Researcher: The target is a hemerythrin family protein from Pseudomonadota: MLRCTIFRIMERGFANSKNDMIDLSEWKPEYSVGNTTLDNQHQKLLQLCKHVSQYQCDGTKASIETFHSILSELAFYAERHFELEEDVLRRVWYPRLQEQIQEHDAYREWLTEFLCVAMHGNIDKSTLQNYLEQWWVGHILDSDMQYSCYLKK

The starting nanobody, numbered sequentially along its chain, is: QVQLQESGGGLVQPGGSLRLSCTASESLKLTFDMGWYRQISGKERELVARIRFISNATDYSDSVKGRFTITRDNTKNTVYLQMNSLKRGDTAVYYCNARILIRPRFENIWGQGTQVTVSS

The predicted pose of the binder on its target:
């Protein structure tokens, strides 16, 4: 189990990915955790992150409300994904489940604060884009890949 | 690895001022918040001031509101605590803390602490 997780990381050259900008619109086979349902959810989450990053907010009340709605869709989908992921990991007795839950809780706190800021038109899109890219790619490629061996694939 | 270095502590008279600095060894990108905690001798570490990096919202303990101000300078990877109208009860070791994404986890990173002593 430990050797399997470390081997996959080393085989993909993960240590060479420092500060890499990952194209959120392109799913790659190396992002798979070995579970089709979770992989599909990861793909949808990356698409939602791209939608957030591409939305052009012009500062009108209507555009601010629309941006907040897009962020809320991401938050809602992420919550459904975390619920399923945690349930799957509980059923397979993943020993680091509490670390996964803590990562999800920190993400929830961060995104909730961002939603509050976005409601008032104080949107730092570059910080948001960087955070979402770093968090989701890092979470999938580091944390979620560690559990792939437990999913028997 | 991110390390936090505090500076600016020292001895000051009641009513005086000090400015603490906390410098990160690497970029403050992907920081959720940073803040200052203090440990008064014989007591548990307590929050003094915190700044959230997305909103710039600040939180202060009641005992320092109106006297202390937390600010940040991302160009220097530094957070400051301006401490005015210092009282003898502010004597403590002050610790910098950051919650920062160190791929893929948010980690609590602590400095080593800097002594502030308010005395005649």
């Amino acid at each position: 189990m430990l050797r399997c997780t470390i081997f996959r990381i080393m085989e993909r050259g993960f240590a060479n990915s420092k500060n890499d900008m990952i194209d959120l619109s392109e799913w790659k086979p190396e992002y798979s955790v070995g579970n089709t349902t979770l992989d599909n959810q990861h793909q949808k989450l990356l698409q939602l992150c791209k939608h957030v990053s591409q939305y052009q907010c012009d500062g009108t009340k209507a555009s601010i409300e629309t941006f907040h709605s897009i962020l809320s869709e991401l938050a809602f989908y992420a919550e459904r994904h975390f619920e399923l992921e945690e349930d799957v990991l509980r059923r397979v007795w993943y020993p680091r489940l509490q670390e996964q839950i803590q990562e999800h809780d920190a993400y929830r706190e961060w995104l909730t604060e961002f939603l509050c800021v976005a409601m008032h038109g104080n949107i730092d899109k570059s910080t948001l884009q960087n955070y979402l890219e770093q968090w989701w790619v890092g979470h999938i490629l580091d944390s979620d890949m560690q559990y792939s061996c437990y999913l028997k694939k | 690895q991110v390390q936090l270095q505090e500076s600016g502590g020292g001895l000051v008279q009641p009513g005086g001022s000090l400015r603490l600095s906390c410098t990160a060894s690497e970029s403050l990108k992907l920081t959720f918040d940073m803040g200052w905690y203090r440990q008064i001798s014989g007591k548990e570490r307590e929050l003094v001031a915190r700044i959230r990096f997305i909103s710039n919202a600040t939180d202060y303990s009641d005992s320092v509101k109106g006297r202390f101000t937390i600010t940040r300078d991302n160009t220097k990877n530094t957070v400051y605590l301006q401490m005015n109208s210092l009282k003898r009860g502010d004597t403590a070791v002050y610790y910098c803390n950051a919650r920062i994404l160190i791929r893929p986890r948010f980690e609590n990173i602590w400095g080593q602490g800097t002594q502030v002593t308010v005395s005649s």

Modeller: All structures and binding changes here are computed predictions, not laboratory measurements.

Researcher: What happens with tyrosine in place of the binder's Phe32 and glycine in place of its Arg105?

Modeller: The pair is predicted to be harmful. In the parent, Phe32 in CDR1 rests on the target's Glu109 and Trp110, while Arg105 in CDR3 forms salt bridges with its Glu99 and Glu103. The variant has no reliable pose, and either swap could be responsible.

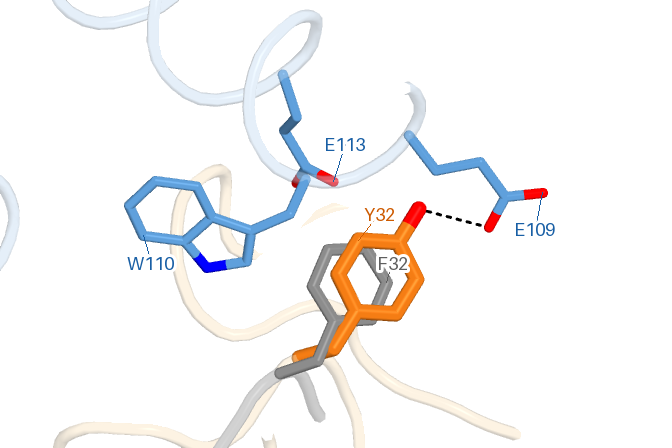
Tyrosine in place of Phe32 near target Glu109, Trp110 and Glu113, with the old side chain gray, the new one orange and target residues blue. In every panel, a dashed line is a polar contact in that particular model; the text counts only contacts that most of the models share.

Researcher: And glutamine in place of Ile54, with tyrosine in place of Arg99?

Modeller: The predicted effect is negative, again without a trustworthy pose. Ile54 in CDR2 lies against the target's Trp110 and Phe114, and Arg99 in CDR3 pairs with its Glu109. Losing either nonpolar packing or a charge pair could explain it.

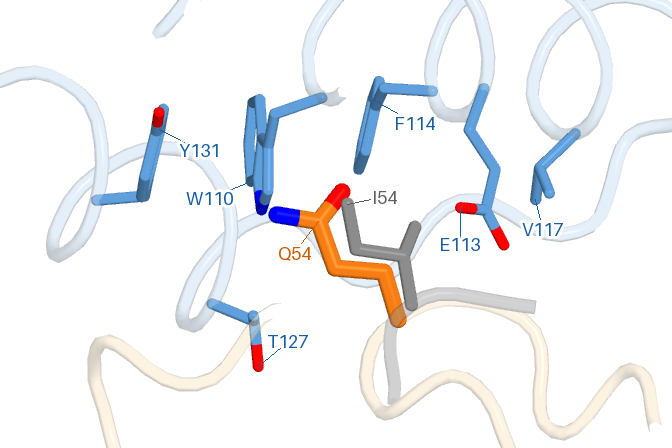
Glutamine in place of Ile54, laid onto the parent's pose near target Trp110, Glu113 and Phe114.

Researcher: What about leucine in place of Pro104 in CDR3?

Modeller: That is predicted to be very helpful, and it becomes the parent. Proline touches the target's Gly138, Asp142 and Ser143; leucine meets its Glu103, Trp135, Gly138 and His139. The pose shifts, adding contacts for the binder's Ile54 and Arg105 and costing some for its Arg103 and Phe106. A longer side chain and freer backbone may let the loop settle between the target's helices.

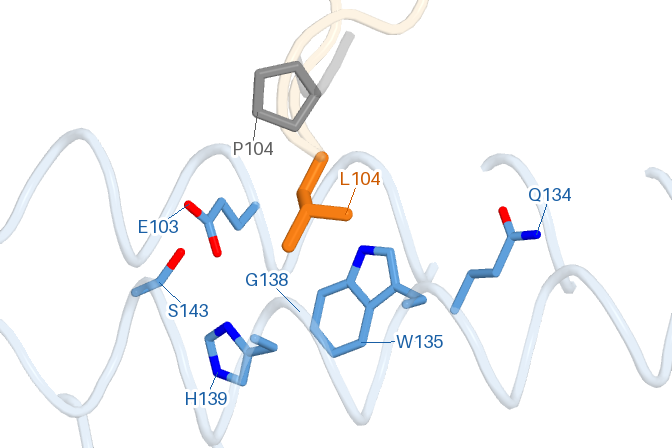
Leucine in place of Pro104 near target Glu103, Trp135, Gly138 and His139, with the old binder laid onto the new pose.

Researcher: How does lysine in place of Phe32 fare?

Modeller: Its predicted effect is negative, so phenylalanine stays. The ring now covers the target's Glu109, Trp110 and Glu113, whereas lysine reaches only Glu109. Despite the acidic neighbours, a broad nonpolar face seems more useful here than charge.

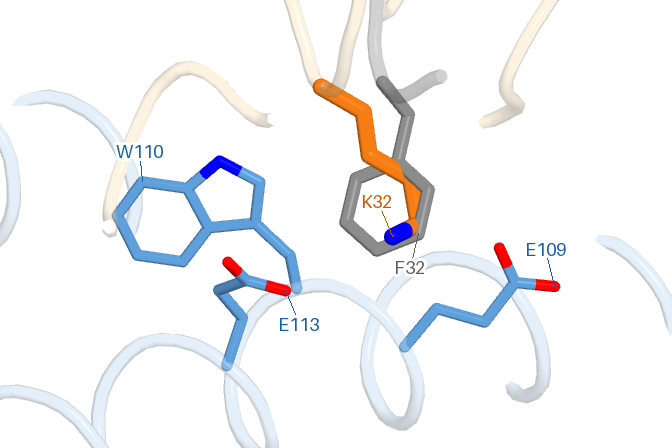
Lysine in place of Phe32, beside target Glu109, Trp110 and Glu113.

Researcher: Suppose we have proline in place of Ser55 and phenylalanine in place of Leu104?

Modeller: Together they are predicted to be very harmful, and the binder cannot be placed with confidence. Proline removes the CDR2 hydroxyl that can hydrogen-bond to the target's Glu113, and a rigid ring may fit poorly where leucine meets its Trp135 and His139. The two effects cannot be separated.

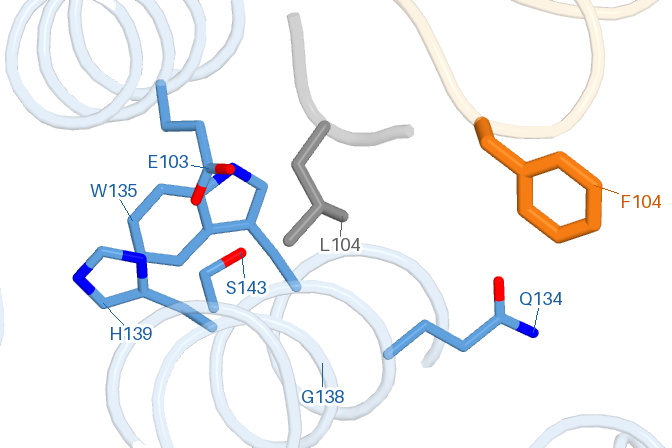
Phenylalanine in place of Leu104, laid onto the parent's pose near target Trp135, Gly138 and His139.

Researcher: What of arginine in place of both Ala57 and Leu104?

Modeller: The predicted effect is positive, making this the parent. In CDR2, Ala57 has no lasting contact, while Arg57 pairs with the target's Glu113. Arg104 keeps leucine's packing and adds salt bridges to the target's Glu103 and Asp142, plus a hydrogen bond to its Ser143. A long stem with a charged tip plausibly suits this acid-rimmed site, though the swaps come together.

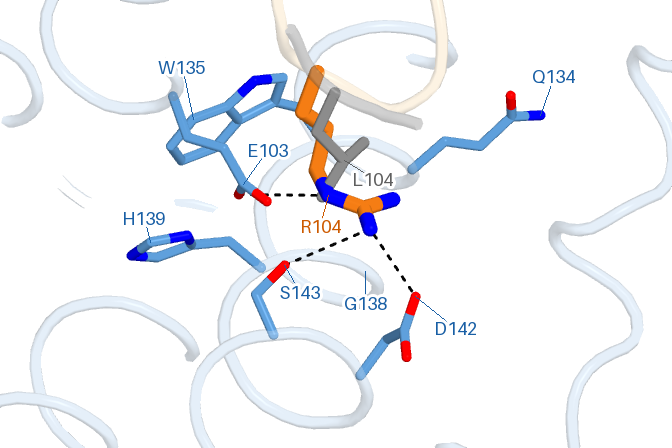
Arginine in place of Leu104, among target Glu103, Trp135, Asp142 and Ser143.

Researcher: And arginine in place of Ser55, with tyrosine in place of Arg105?

Modeller: This variant is predicted to be strongly harmful. Arg55 forms a salt bridge with the target's Glu113 and touches its Cys116, but the binder's Arg57 loses its bridge and Arg52 its packing on Glu113. Tyr105 retains the target's Glu103 while losing its Gln102 and the Glu99 salt bridge. Arginine crowding or that lost charge pair may outweigh new contacts at the binder's Leu30 and Arg104.

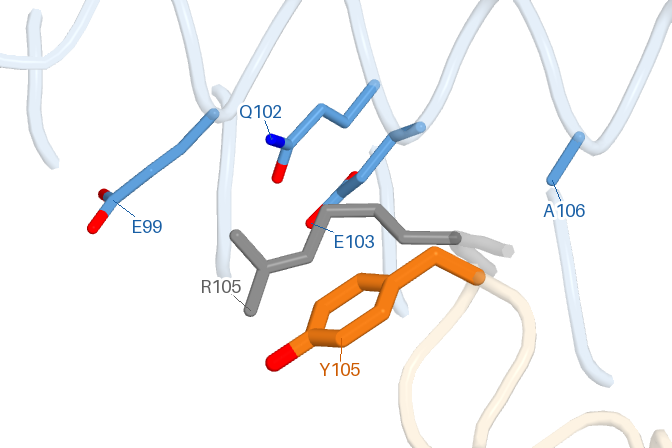
Tyrosine in place of Arg105, facing target Glu99, Gln102 and Glu103.

Researcher: What does histidine in place of Arg57 do?

Modeller: It is predicted to be harmless, with no gain, so the parent stands. Histidine gives up the salt bridge to the target's Glu113 and makes no persistent contact. That bridge appears dispensable, suggesting Arg104 supplies most of the earlier pair's benefit.

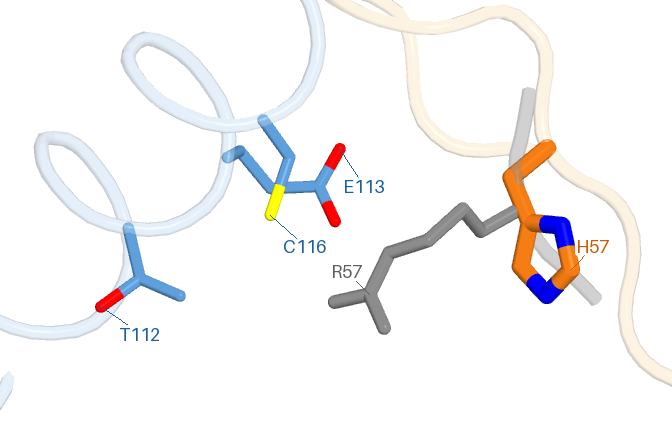
Histidine in place of Arg57, near target Thr112, Glu113 and Cys116.

Researcher: How about threonine in place of Ser55 and methionine in place of Phe106?

Modeller: These are predicted to be helpful, and both carry forward. Threonine keeps the hydrogen bond to the target's Glu113 and, with its extra methyl, also packs against Glu113, Cys116 and Val117. In CDR3, Met106 touches the target's Glu109 and Trp110, where phenylalanine touches Ala106 and Glu109. The binder's Arg104 gains a backbone hydrogen bond to the target's Trp135, while Arg52 loses packing on Glu113.

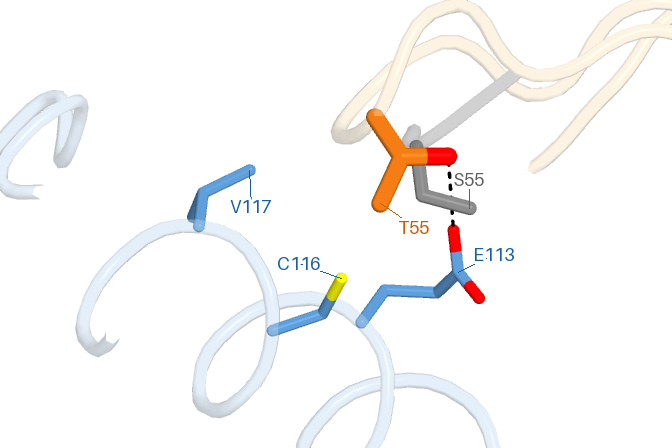
Threonine in place of Ser55, beside target Glu113, Cys116 and Val117.

Researcher: What if we restore phenylalanine in place of Met106 alone?

Modeller: The predicted effect is negative, so methionine earns its place. Phenylalanine keeps the target's Glu109 and Trp110 and even adds its Ala106, so the contacts do not explain the drop. Perhaps a flexible chain fits more comfortably.

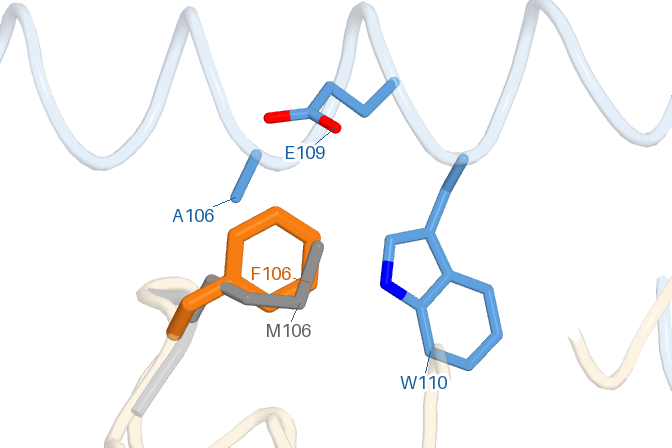
Phenylalanine in place of Met106, against target Ala106, Glu109 and Trp110.

Researcher: And serine in place of Lys29 in CDR1?

Modeller: The predicted effect is neutral, and the swap is not kept. Neither side chain holds a contact with the target.

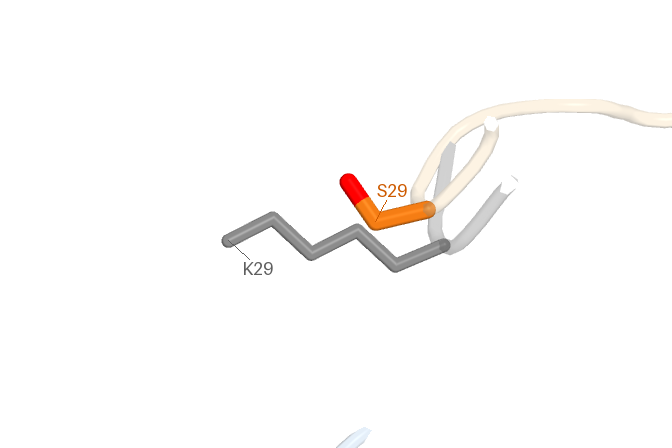
Serine in place of Lys29, with no target residue close enough to draw.

Researcher: What about leucine in place of Thr58, with phenylalanine in place of Met106?

Modeller: The combination is predicted to be harmful. Position 58 in CDR2 stays clear of the target either way. Phe106 trades the target's Trp110 for its Ala106, and the binder's Arg104 loses its backbone bond to Trp135, although Arg52 regains packing on Glu113. Given its showing alone, phenylalanine is the likelier cause.

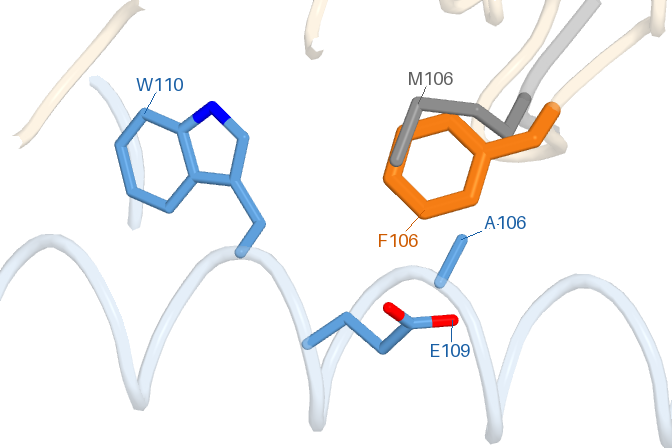
Phenylalanine in place of Met106, near target Ala106, Glu109 and Trp110.

Researcher: How does arginine in place of Ile54 fare?

Modeller: Its predicted effect is strongly negative, leaving no dependable pose. Isoleucine nestles among the target's Trp110, Glu113, Phe114 and Val117. This mostly nonpolar patch probably resists burying a charge, and may also disfavor the polar glutamine seen earlier.

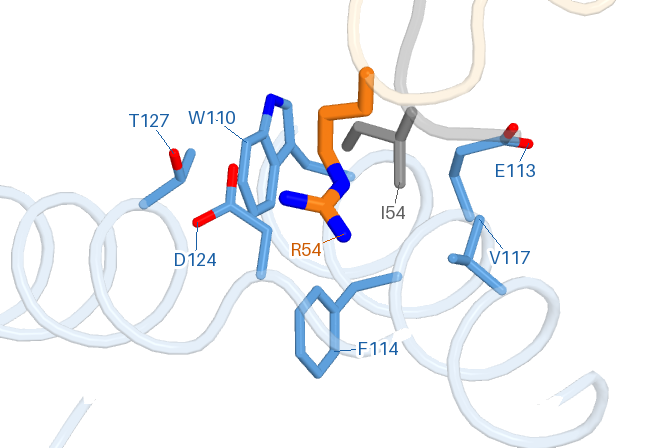
Arginine in place of Ile54, near target Trp110, Phe114 and Val117.

Researcher: And isoleucine in place of Thr31, with glutamine in place of Arg52?

Modeller: They are predicted to be harmless but no improvement, so neither is kept. Position 31 in CDR1 only grazes the target's Trp110 in both cases. Gln52 in CDR2 rests on the target's Glu113 without arginine's salt bridge, and the binder's Thr55 loses its hydrogen bond there. Those polar links seem to matter little.

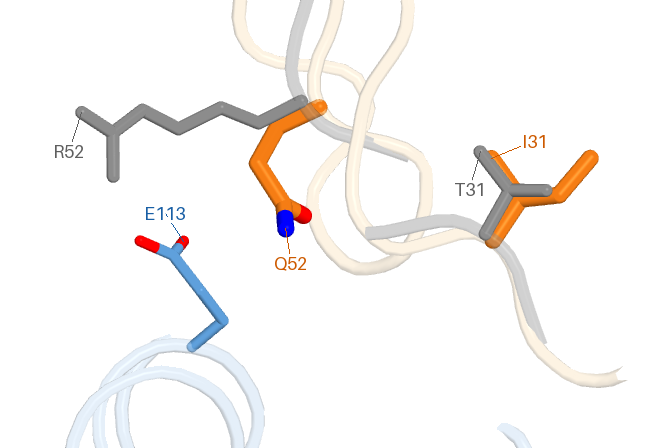
Glutamine in place of Arg52 and isoleucine in place of Thr31, with target Glu113.

Researcher: What does tyrosine in place of Phe32 do by itself?

Modeller: It is predicted to be harmful. Both rings touch the target's Glu109, Trp110 and Glu113, so the contacts offer no explanation. The added hydroxyl may be awkward to bury.

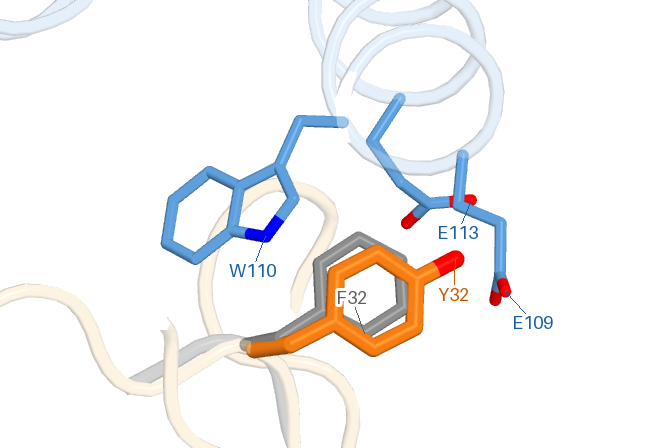
Tyrosine in place of Phe32, beside target Glu109, Trp110 and Glu113.

Researcher: And tryptophan in place of Leu101 in CDR3?

Modeller: The predicted effect is sharply negative. Tryptophan keeps leucine's contacts with the target's Trp110, Tyr131 and Trp135 and adds its Ala106 and Tyr107, but the binder's Arg103 loses a salt bridge to Asp142. The bulk probably disturbs the loop's seating.

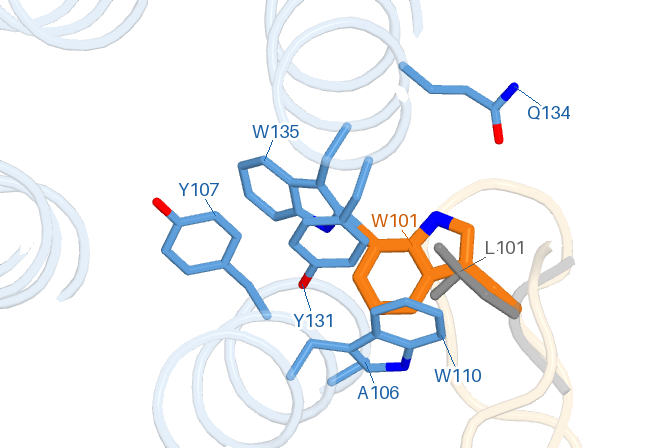
Tryptophan in place of Leu101, among target Ala106, Tyr107, Trp110, Tyr131 and Trp135.

Researcher: Which design comes out best overall?

Modeller: The one carrying Thr55, Arg57, Arg104 and Met106, which has a confidently modelled interface and is predicted to bind far better than the start: QVQLQESGGGLVQPGGSLRLSCTASESLKLTFDMGWYRQISGKERELVARIRFITNRTDYSDSVKGRFTITRDNTKNTVYLQMNSLKRGDTAVYYCNARILIRRRMENIWGQGTQVTVSS

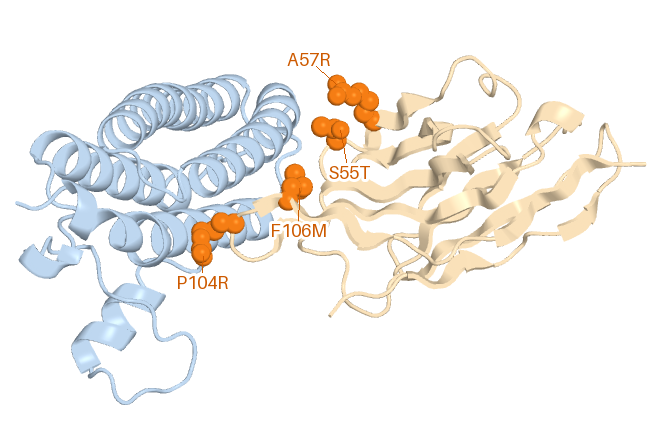
The whole final complex, with the target pale blue, the binder pale orange and side chains differing from the start as orange spheres.

Researcher: What does this target want from a binder?

Modeller: The predictions favor snug nonpolar side chains around the target's Trp110: the binder's Phe32, Ile54, Leu101 and Met106. Beside them, a small residue such as Thr55 suits the target's Glu113, Cys116 and Val117.

They also favor a long side chain at binder position 104, best of all arginine, lying along the target's Trp135 and reaching its Glu103 and Asp142. The binder's Arg99, Arg103 and Arg105 pair with the target's Glu109, Asp142 and Glu99 respectively, though none is changed on its own. Salt bridges from binder positions 52 and 57 look optional.

They disfavor lysine or tyrosine at binder position 32, arginine at 54, tryptophan at 101 and phenylalanine at 106. On this helical surface, extra contacts from a bulkier side chain do not assure better predicted binding.